# Nanobody design review: a bacterial probable nicotinate-nucleotide adenylyltransferase

Target, a probable nicotinate-nucleotide adenylyltransferase from bacteria: MYQLQQAIGLLGGTFDPIHFGHLRTALELYQALELAEVRLIPCFQPVHRKLPVASPKHRLAMVQAAIIDEPALKVDDCEIQRKGPSYTIDTLEALHKKLPDTPLCLIMGIDALLGFPSWHRWEDILTLAHLVVAHRPHYQLPQTGIVAQLLKQRLKHNFSAIHECMAGNIILHPVTALDISATDIRKQIAMGRNPRYLLPSAVYQYIEKHGVYSISRI

Starting nanobody, numbered sequentially along the chain: QVQLQESGGGLVQAGGSLRLSCAASGFPISRYRMGWYRQAPGKEREFVAWILGRRVTDYADSVKGRFTISRDNAKNTVYLQMNSLKPEDTAVYYCARPPGGRQGGPAYWGQGTQVTVSS

The two are predicted to dock like this:
Amino acid sequence: MYQLQQAIGLLGGTFDPIHFGHLRTALELYQALELAEVRLIPCFQPVHRKLPVASPKHRLAMVQAAIIDEPALKVDDCEIQRKGPSYTIDTLEALHKKLPDTPLCLIMGIDALLGFPSWHRWEDILTLAHLVVAHRPHYQLPQTGIVAQLLKQRLKHNFSAIHECMAGNIILHPVTALDISATDIRKQIAMGRNPRYLLPSAVYQYIEKHGVYSISRI
Amino acid sequence: QVQLQESGGGLVQAGGSLRLSCAASGFPISRYRMGWYRQAPGKEREFVAWILGRRVTDYADSVKGRFTISRDNAKNTVYLQMNSLKPEDTAVYYCARPPGGRQGGPAYWGQGTQVTVSS
């Protein structure tokens, strides 16, 4: 008989580039929810979003550079290797084949939760993962509609639930809500401005070395 | 209170089929990896199959291609379709919810249902 392992976090994103907003959310949730690790999962092609400026290889390399000294954070290239549109349900199914005893926590922001019912096979996602929602404490939650109903049915205040079963719970947890935008970072770099203190210096060094986000590439 | 109740066992000739059911109460099966296990006389209990979500499954090598695990979340029930049965499939079959991790609860087992495959 298999026993459940400690839950892990999954933070999907374009990471174009990865910045301290992503990294603080991942690390704070790792610590607060006692996750075994958080995997950063760069998409190959985002669904319902503009195409990334940086290539999948560059975005993967920037994530690797950002986390090199933090053992709590890992990168998983499964979406890049799979190619095509990066549907979360496909990632969850693949990860469960590799990690059959490990609860998966899909980390998302509150805005992503509000749009969650539009995700491809979103009801199946709830049978394969817990939702961990990075929350601003003063943000008002919806009182009606599908998301309000999901919260009424699935919200847990004790995070032990994400370690006790495989899927279906929702956790809201406050994080340091850094107002950092990958779009603004790309614009600053294209204008020749210094993005220092918005992202790790190793990521900026990679960007400079490879000419990522230079005006000729935008 | 967590309870698992198996049904559908019986006597069947080799090559025949049976469908086992496991009705769960006290928890939603949709949140757990549910499994079937079996114990032949004088042997240790062994893994047969598990299911997570609608389509994520695994099987013991000895039953692959012959057995199919499925579930109905609305009925809170897990199934095991057993085809091409062999005498070596004779066992008590148990439905199980695995133990939780770090601070999770114990494994939960049904009482079992006997499957006997005659030659």

All structures and binding effects were computed rather than measured, and could be mistaken.

## 1. W50I

For the nanobody in complex with the target, W50I was predicted to reduce affinity. In the starting parent, this CDR2 tryptophan rested against target P100, while the mutant could not be placed reliably. Isoleucine probably could not replace the broad ring against the proline. W50 stayed.

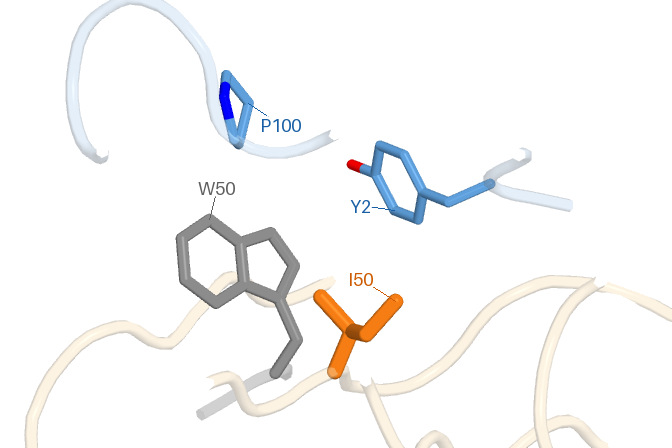
W50I near target Y2 and P100, with the old side chain gray, the new one orange and target residues blue. In every panel, a dashed line is a polar contact in that particular model; the discussion ignores those that don't recur across predictions.

## 2. G100A

As I read the prediction, G100A was a non-event for binding. The CDR3 glycine grazed target L4 and E164, and alanine grazed only E164. Backbone hydrogen bonds from binder R31 to target A167 and binder P99 to target L4 disappeared, so the contacts did not explain the tie. The parent was kept.

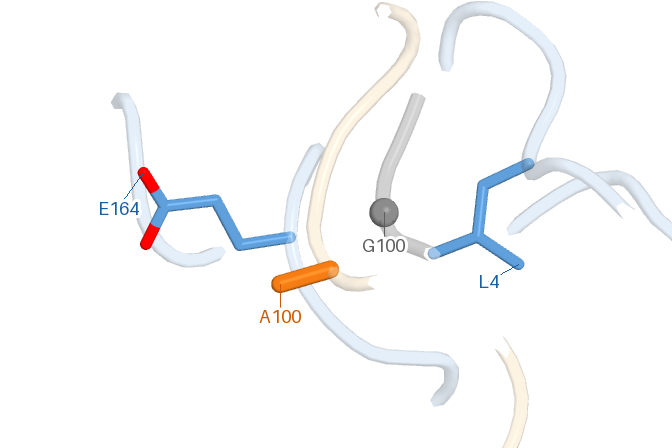
G100A beside target L4 and E164.

## 3. G101A

The predicted effect of G101A was stronger binding. Glycine had only brushed target L4 and H163. Alanine packed against both and Q5, and its backbone hydrogen-bonded to Q3 and H163. Its CDR3 neighbours G100 and R102 gained hydrogen bonds to target Q3 and E164, respectively, suggesting that one methyl group helped settle the loop. This mutant became the parent.

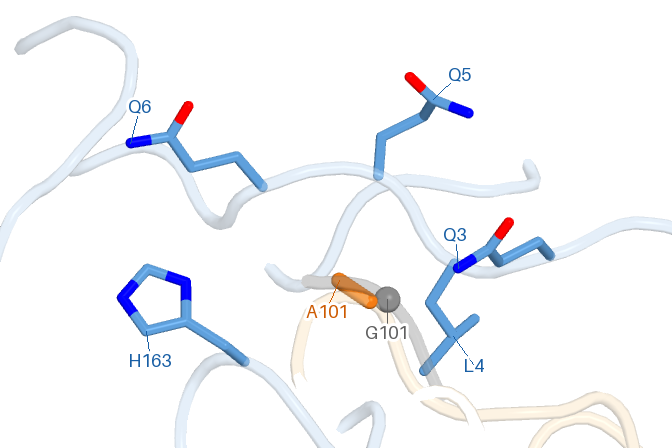
G101A among target Q3, L4, Q5 and H163.

## 4. R31H

R31H was modelled as an affinity-enhancing change. In CDR1, histidine kept the backbone bonds to target M166 and A167 and the packing against C165 and A167, adding G168 but giving up a hydrogen bond to N169. Arginine had sat near positively charged target R154 and K156, so histidine plausibly eased repulsion while preserving the fit. R31H was carried forward.

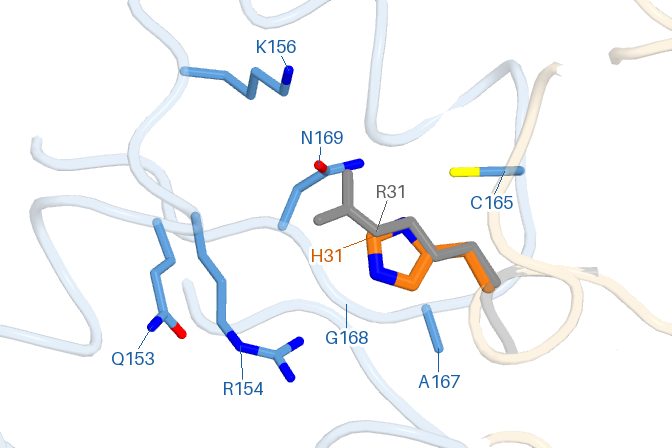
R31H with target R154, K156, C165, A167 and N169.

## 5. Y32F and R55S

I read Y32F with R55S as a predicted loss for binding. Either ring at binder position 32 lay against target C165. Serine 55 removed a like charge near target R121 but scarcely reached E93, and binder V56 and T57 lost hold of target K97. That loosening of CDR2 may explain the result, though neither mutation was tested alone. Both were dropped.

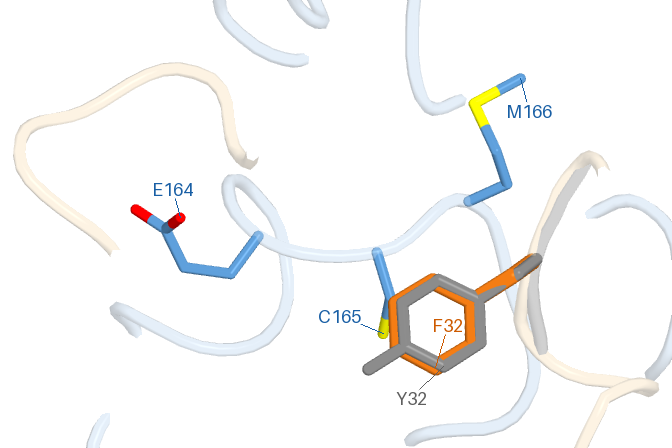
Y32F beside target E164, C165 and M166.

## 6. L52W

L52W was expected to make binding much weaker. The CDR2 leucine had nestled among target H96, L128 and M166, and no dependable complex emerged with tryptophan. The larger side chain probably overfilled a leucine-sized, largely hydrophobic site. L52 stayed.

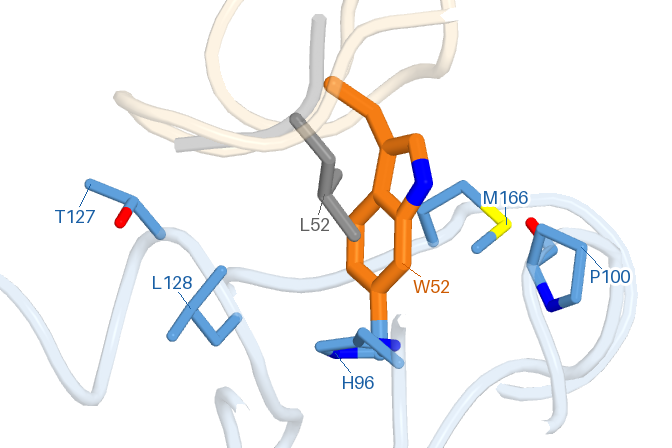
L52W among target H96, L128 and M166.

## 7. V56P and R102K

The V56P and R102K mutant sharply reduced predicted affinity. Binder V56 had packed against target E93 and K97, while binder R102 formed a salt bridge with target E34 and contacted H163 and E164. The mutant had no convincing placement and was set aside. Proline may have distorted CDR2, or lysine may have lacked arginine's reach.

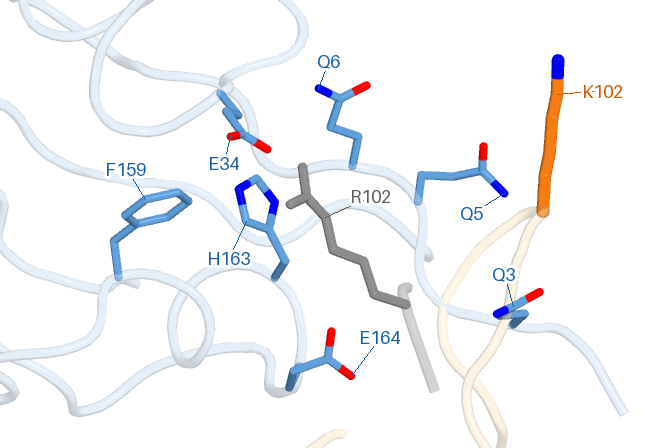
R102K laid onto the parent's pose, near target E34, H163 and E164.

## 8. Y32F and L52G

In my reading, Y32F with L52G was a large computed loss. The parent's contacts from Y32 to target C165 and L52 to target H96, L128 and M166 gave way to an uncertain complex. Phenylalanine had preserved the C165 contact in mutant 5, making the missing leucine the likelier, though unproven, cause. Neither mutation was kept.

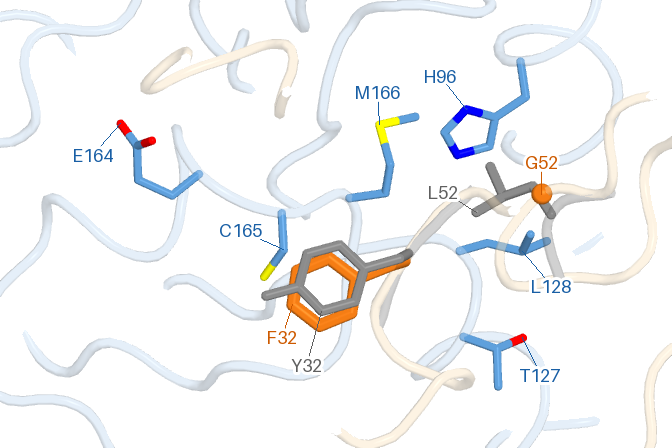
L52G and Y32F laid onto the parent's pose, near target H96, L128, C165 and M166.

## 9. T57Q

The expected effect of T57Q was weaker binding. The threonine's backbone had hydrogen-bonded to target K97. Glutamine made no lasting contact, and binder V56 also came away from K97. The branched threonine, which was retained, may have held this stretch of CDR2 in shape.

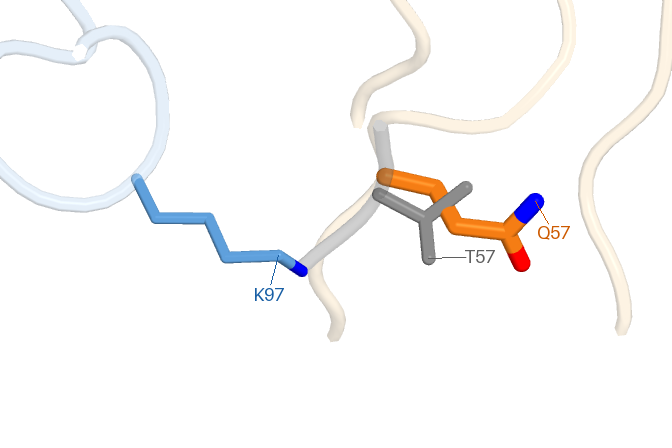
T57Q beside target K97.

## 10. G100S

G100S was an affinity-reducing change in the model. Serine packed against target E164 but lost glycine's backbone bond to Q3. Binder A101 also lost its packing and backbone bond with target H163, and binder V56 left target K97. The new contact apparently did not repay these losses, and G100 stayed.

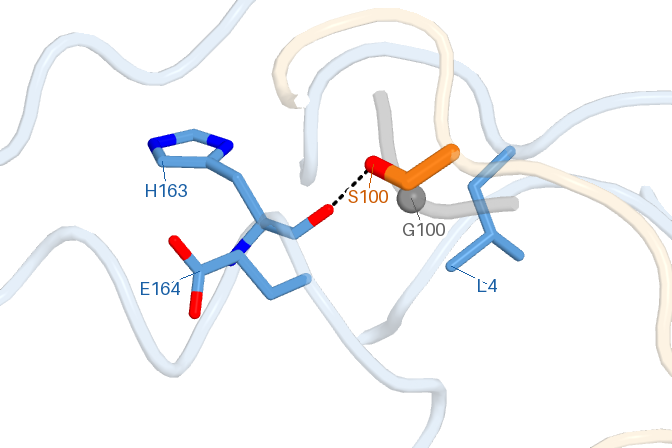
G100S near target L4, H163 and E164.

## 11. G53L and G100Y

I took G53L with G100Y as a heavy predicted loss. Binder G53 had lightly touched target T127 and L128, and binder G100 had bonded to target Q3. With both enlarged, no trustworthy binding mode was found. Either side chain could have crowded the interface or strained its loop, and both glycines remained.

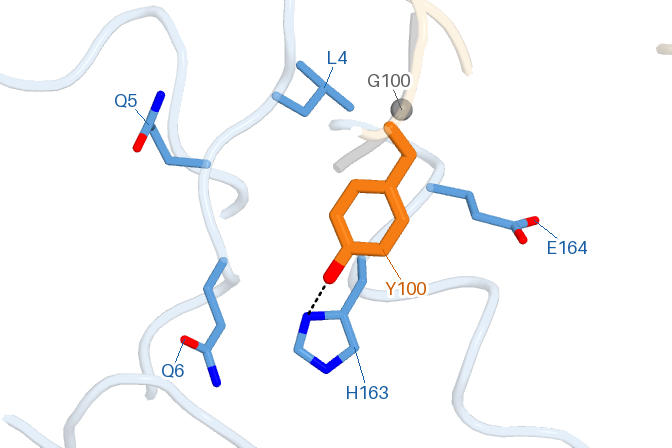
G100Y near target L4, Q5, H163 and E164.

## 12. P98I and Q103N

Together, P98I and Q103N were predicted to weaken binding greatly. In CDR3, P98 had leaned on target M1, while Q103 made backbone hydrogen bonds with target Q3 and E164. The mutant's position was unresolved, leaving lost proline rigidity and the shorter amide as possible causes. The parent was unchanged.

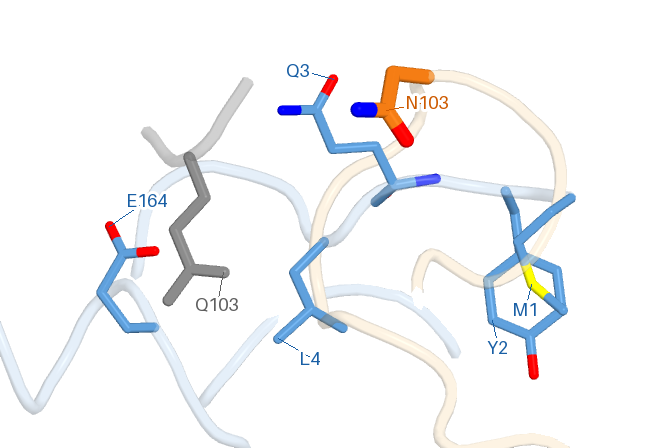
Q103N laid onto the parent's pose, near target Q3 and E164.

## 13. R102H

R102H lowered the computed affinity. Arginine had supplied a salt bridge to target E34, packing against H163 and a backbone bond to E164, whereas histidine held no stable contact. Shorter and mostly neutral, it seemed poorly suited to reaching the glutamate. R102 stayed.

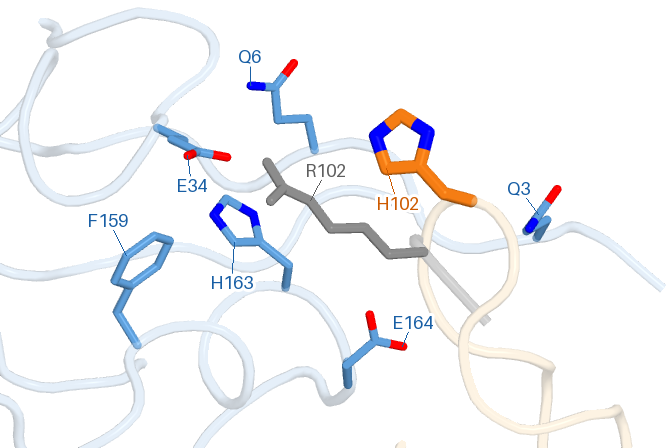
R102H with target E34, H163 and E164.

## 14. R33K and G53Y

To my eye, R33K with G53Y was a major loss for predicted binding. Binder R33 had paired with target D101 and hydrogen-bonded to the backbone of target P100. The mutant could not be positioned with confidence and was dropped. Lysine may have failed to serve both partners, or tyrosine may have crowded target T127 and L128.

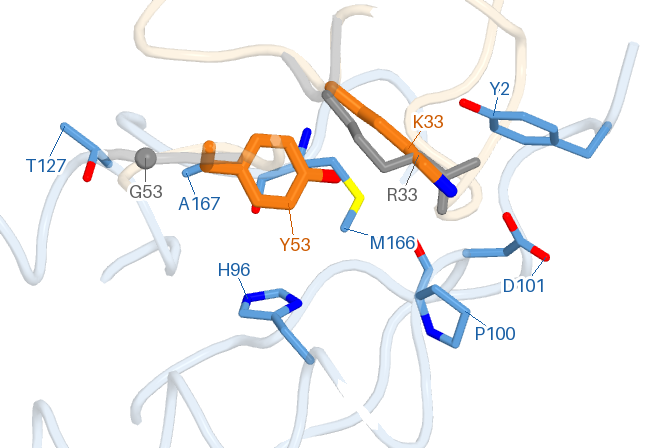
R33K and G53Y laid onto the parent's pose, near target P100, D101 and T127.

## 15. S30P

The modelled effect of S30P was weaker binding. This CDR1 serine had skimmed target T127 and A167, and proline packed more fully against T127. The contacts did not explain the decline, though proline may have constrained the backbone unfavourably. S30 stayed.

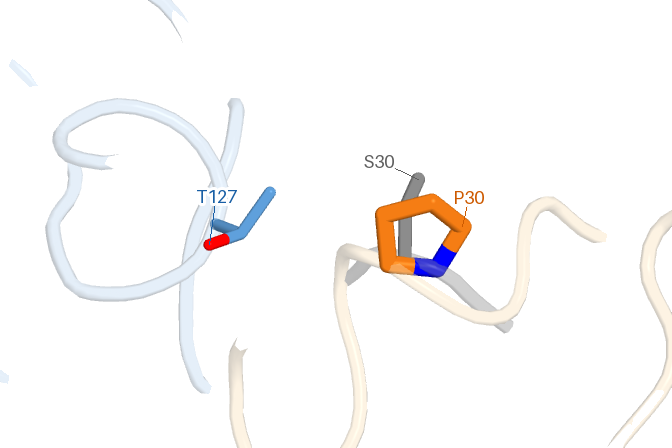
S30P beside target T127.

## 16. H31I

H31I was computed to be strongly affinity-reducing. Isoleucine kept the backbone bonds to target M166 and A167 but lost the packing against C165. Binder P99 also lost its bond to target L4, and binder A101 its packing against target H163. Avoiding positive charge here thus seemed insufficient without a suitable shape. H31 remained.

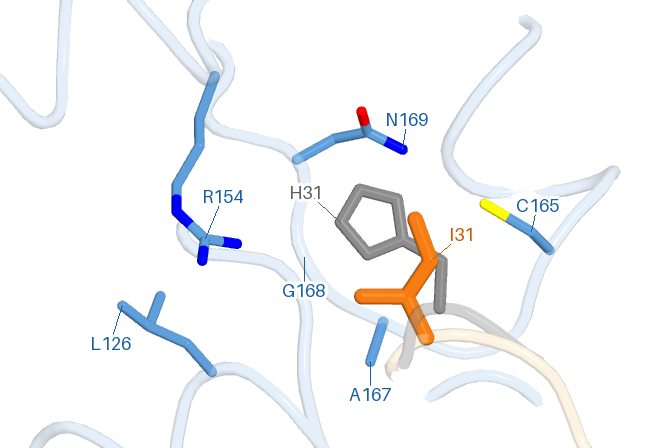
H31I near target C165, A167 and G168.

## 17. P99G and P106K

I saw P99G with P106K as a predicted gain for binding. Glycine 99 gave up packing against target Q3 but formed backbone bonds with Y2 as well as L4. Neither residue at binder position 106 made a persistent contact. Binder P98, R102 and A107 gained contacts with target L4, Q3 and Y2, respectively, while binder A107 and W109 left target M1. Glycine may have let CDR3 align with the target's N-terminus, but neither mutation was isolated. Both entered the parent.

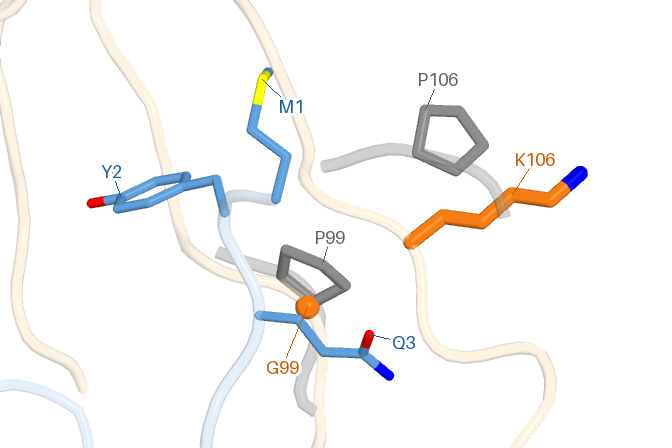
P99G and P106K with target M1, Y2 and Q3.

## 18. Y32W and M34F

Y32W with M34F was expected to weaken binding. Tryptophan 32 reached target E164 as well as C165, while phenylalanine 34 lost methionine's faint touch on target Y2. Binder P98 gained packing against target Q3, but binder H31, A101 and R102 lost contacts with target C165, Q5 and Q3, respectively. Added bulk in CDR1 may have displaced these residues. Neither mutation was adopted.

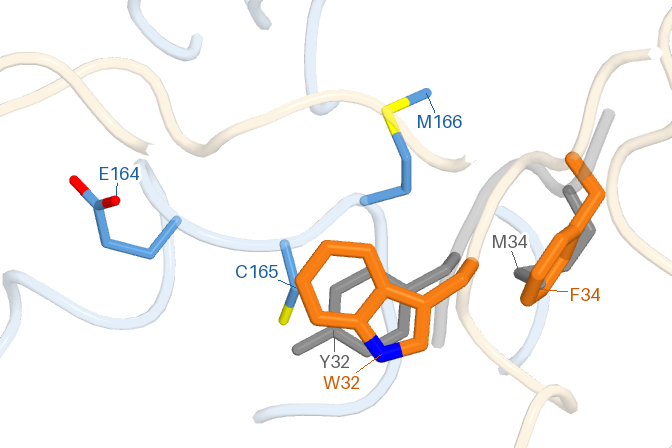
Y32W and M34F with target E164, C165 and M166.

## What the target wanted from a binder

The best design was mutant 17, carrying R31H, P99G, G101A and P106K. It had a confidently modelled interface and far better predicted binding than the start.

Final nanobody: QVQLQESGGGLVQAGGSLRLSCAASGFPISHYRMGWYRQAPGKEREFVAWILGRRVTDYADSVKGRFTISRDNAKNTVYLQMNSLKPEDTAVYYCARPGGARQGGKAYWGQGTQVTVSS

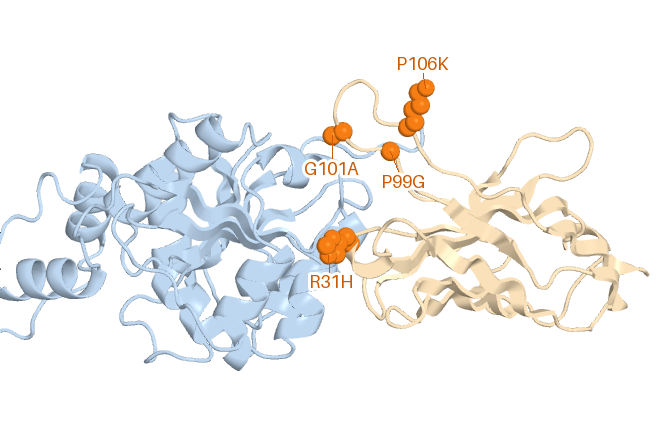
The final complex, with the target pale blue, the nanobody pale orange and the side chains changed from the start as orange spheres.

The predictions favoured small CDR3 residues, G99, G100 and A101, hydrogen-bonding along target Y2 to L4, with alanine also packing against target H163. They preferred arginine at binder 102, opposite target E34. In CDR1, they favoured histidine at 31, which fitted target C165 to G168 without arginine's charge near R154 and K156. Binder Y32 on target C165 and binder R33 on target D101 persisted, though each was changed only in double mutants.

In CDR2, the preferred residues were tryptophan at 50 against target P100, a medium-sized hydrophobic leucine at 52 among target H96, L128 and M166, and threonine at 57, which joined binder V56 in holding target K97.

The predictions argued against tryptophan at binder 52, isoleucine at 31 or 50, proline at 30, glutamine at 57, serine at 100 and histidine at 102. Less directly, double mutants warned against bulk at 32, 34, 53 or 100, glycine at 52, proline at 56 and lysine in place of R33 or R102.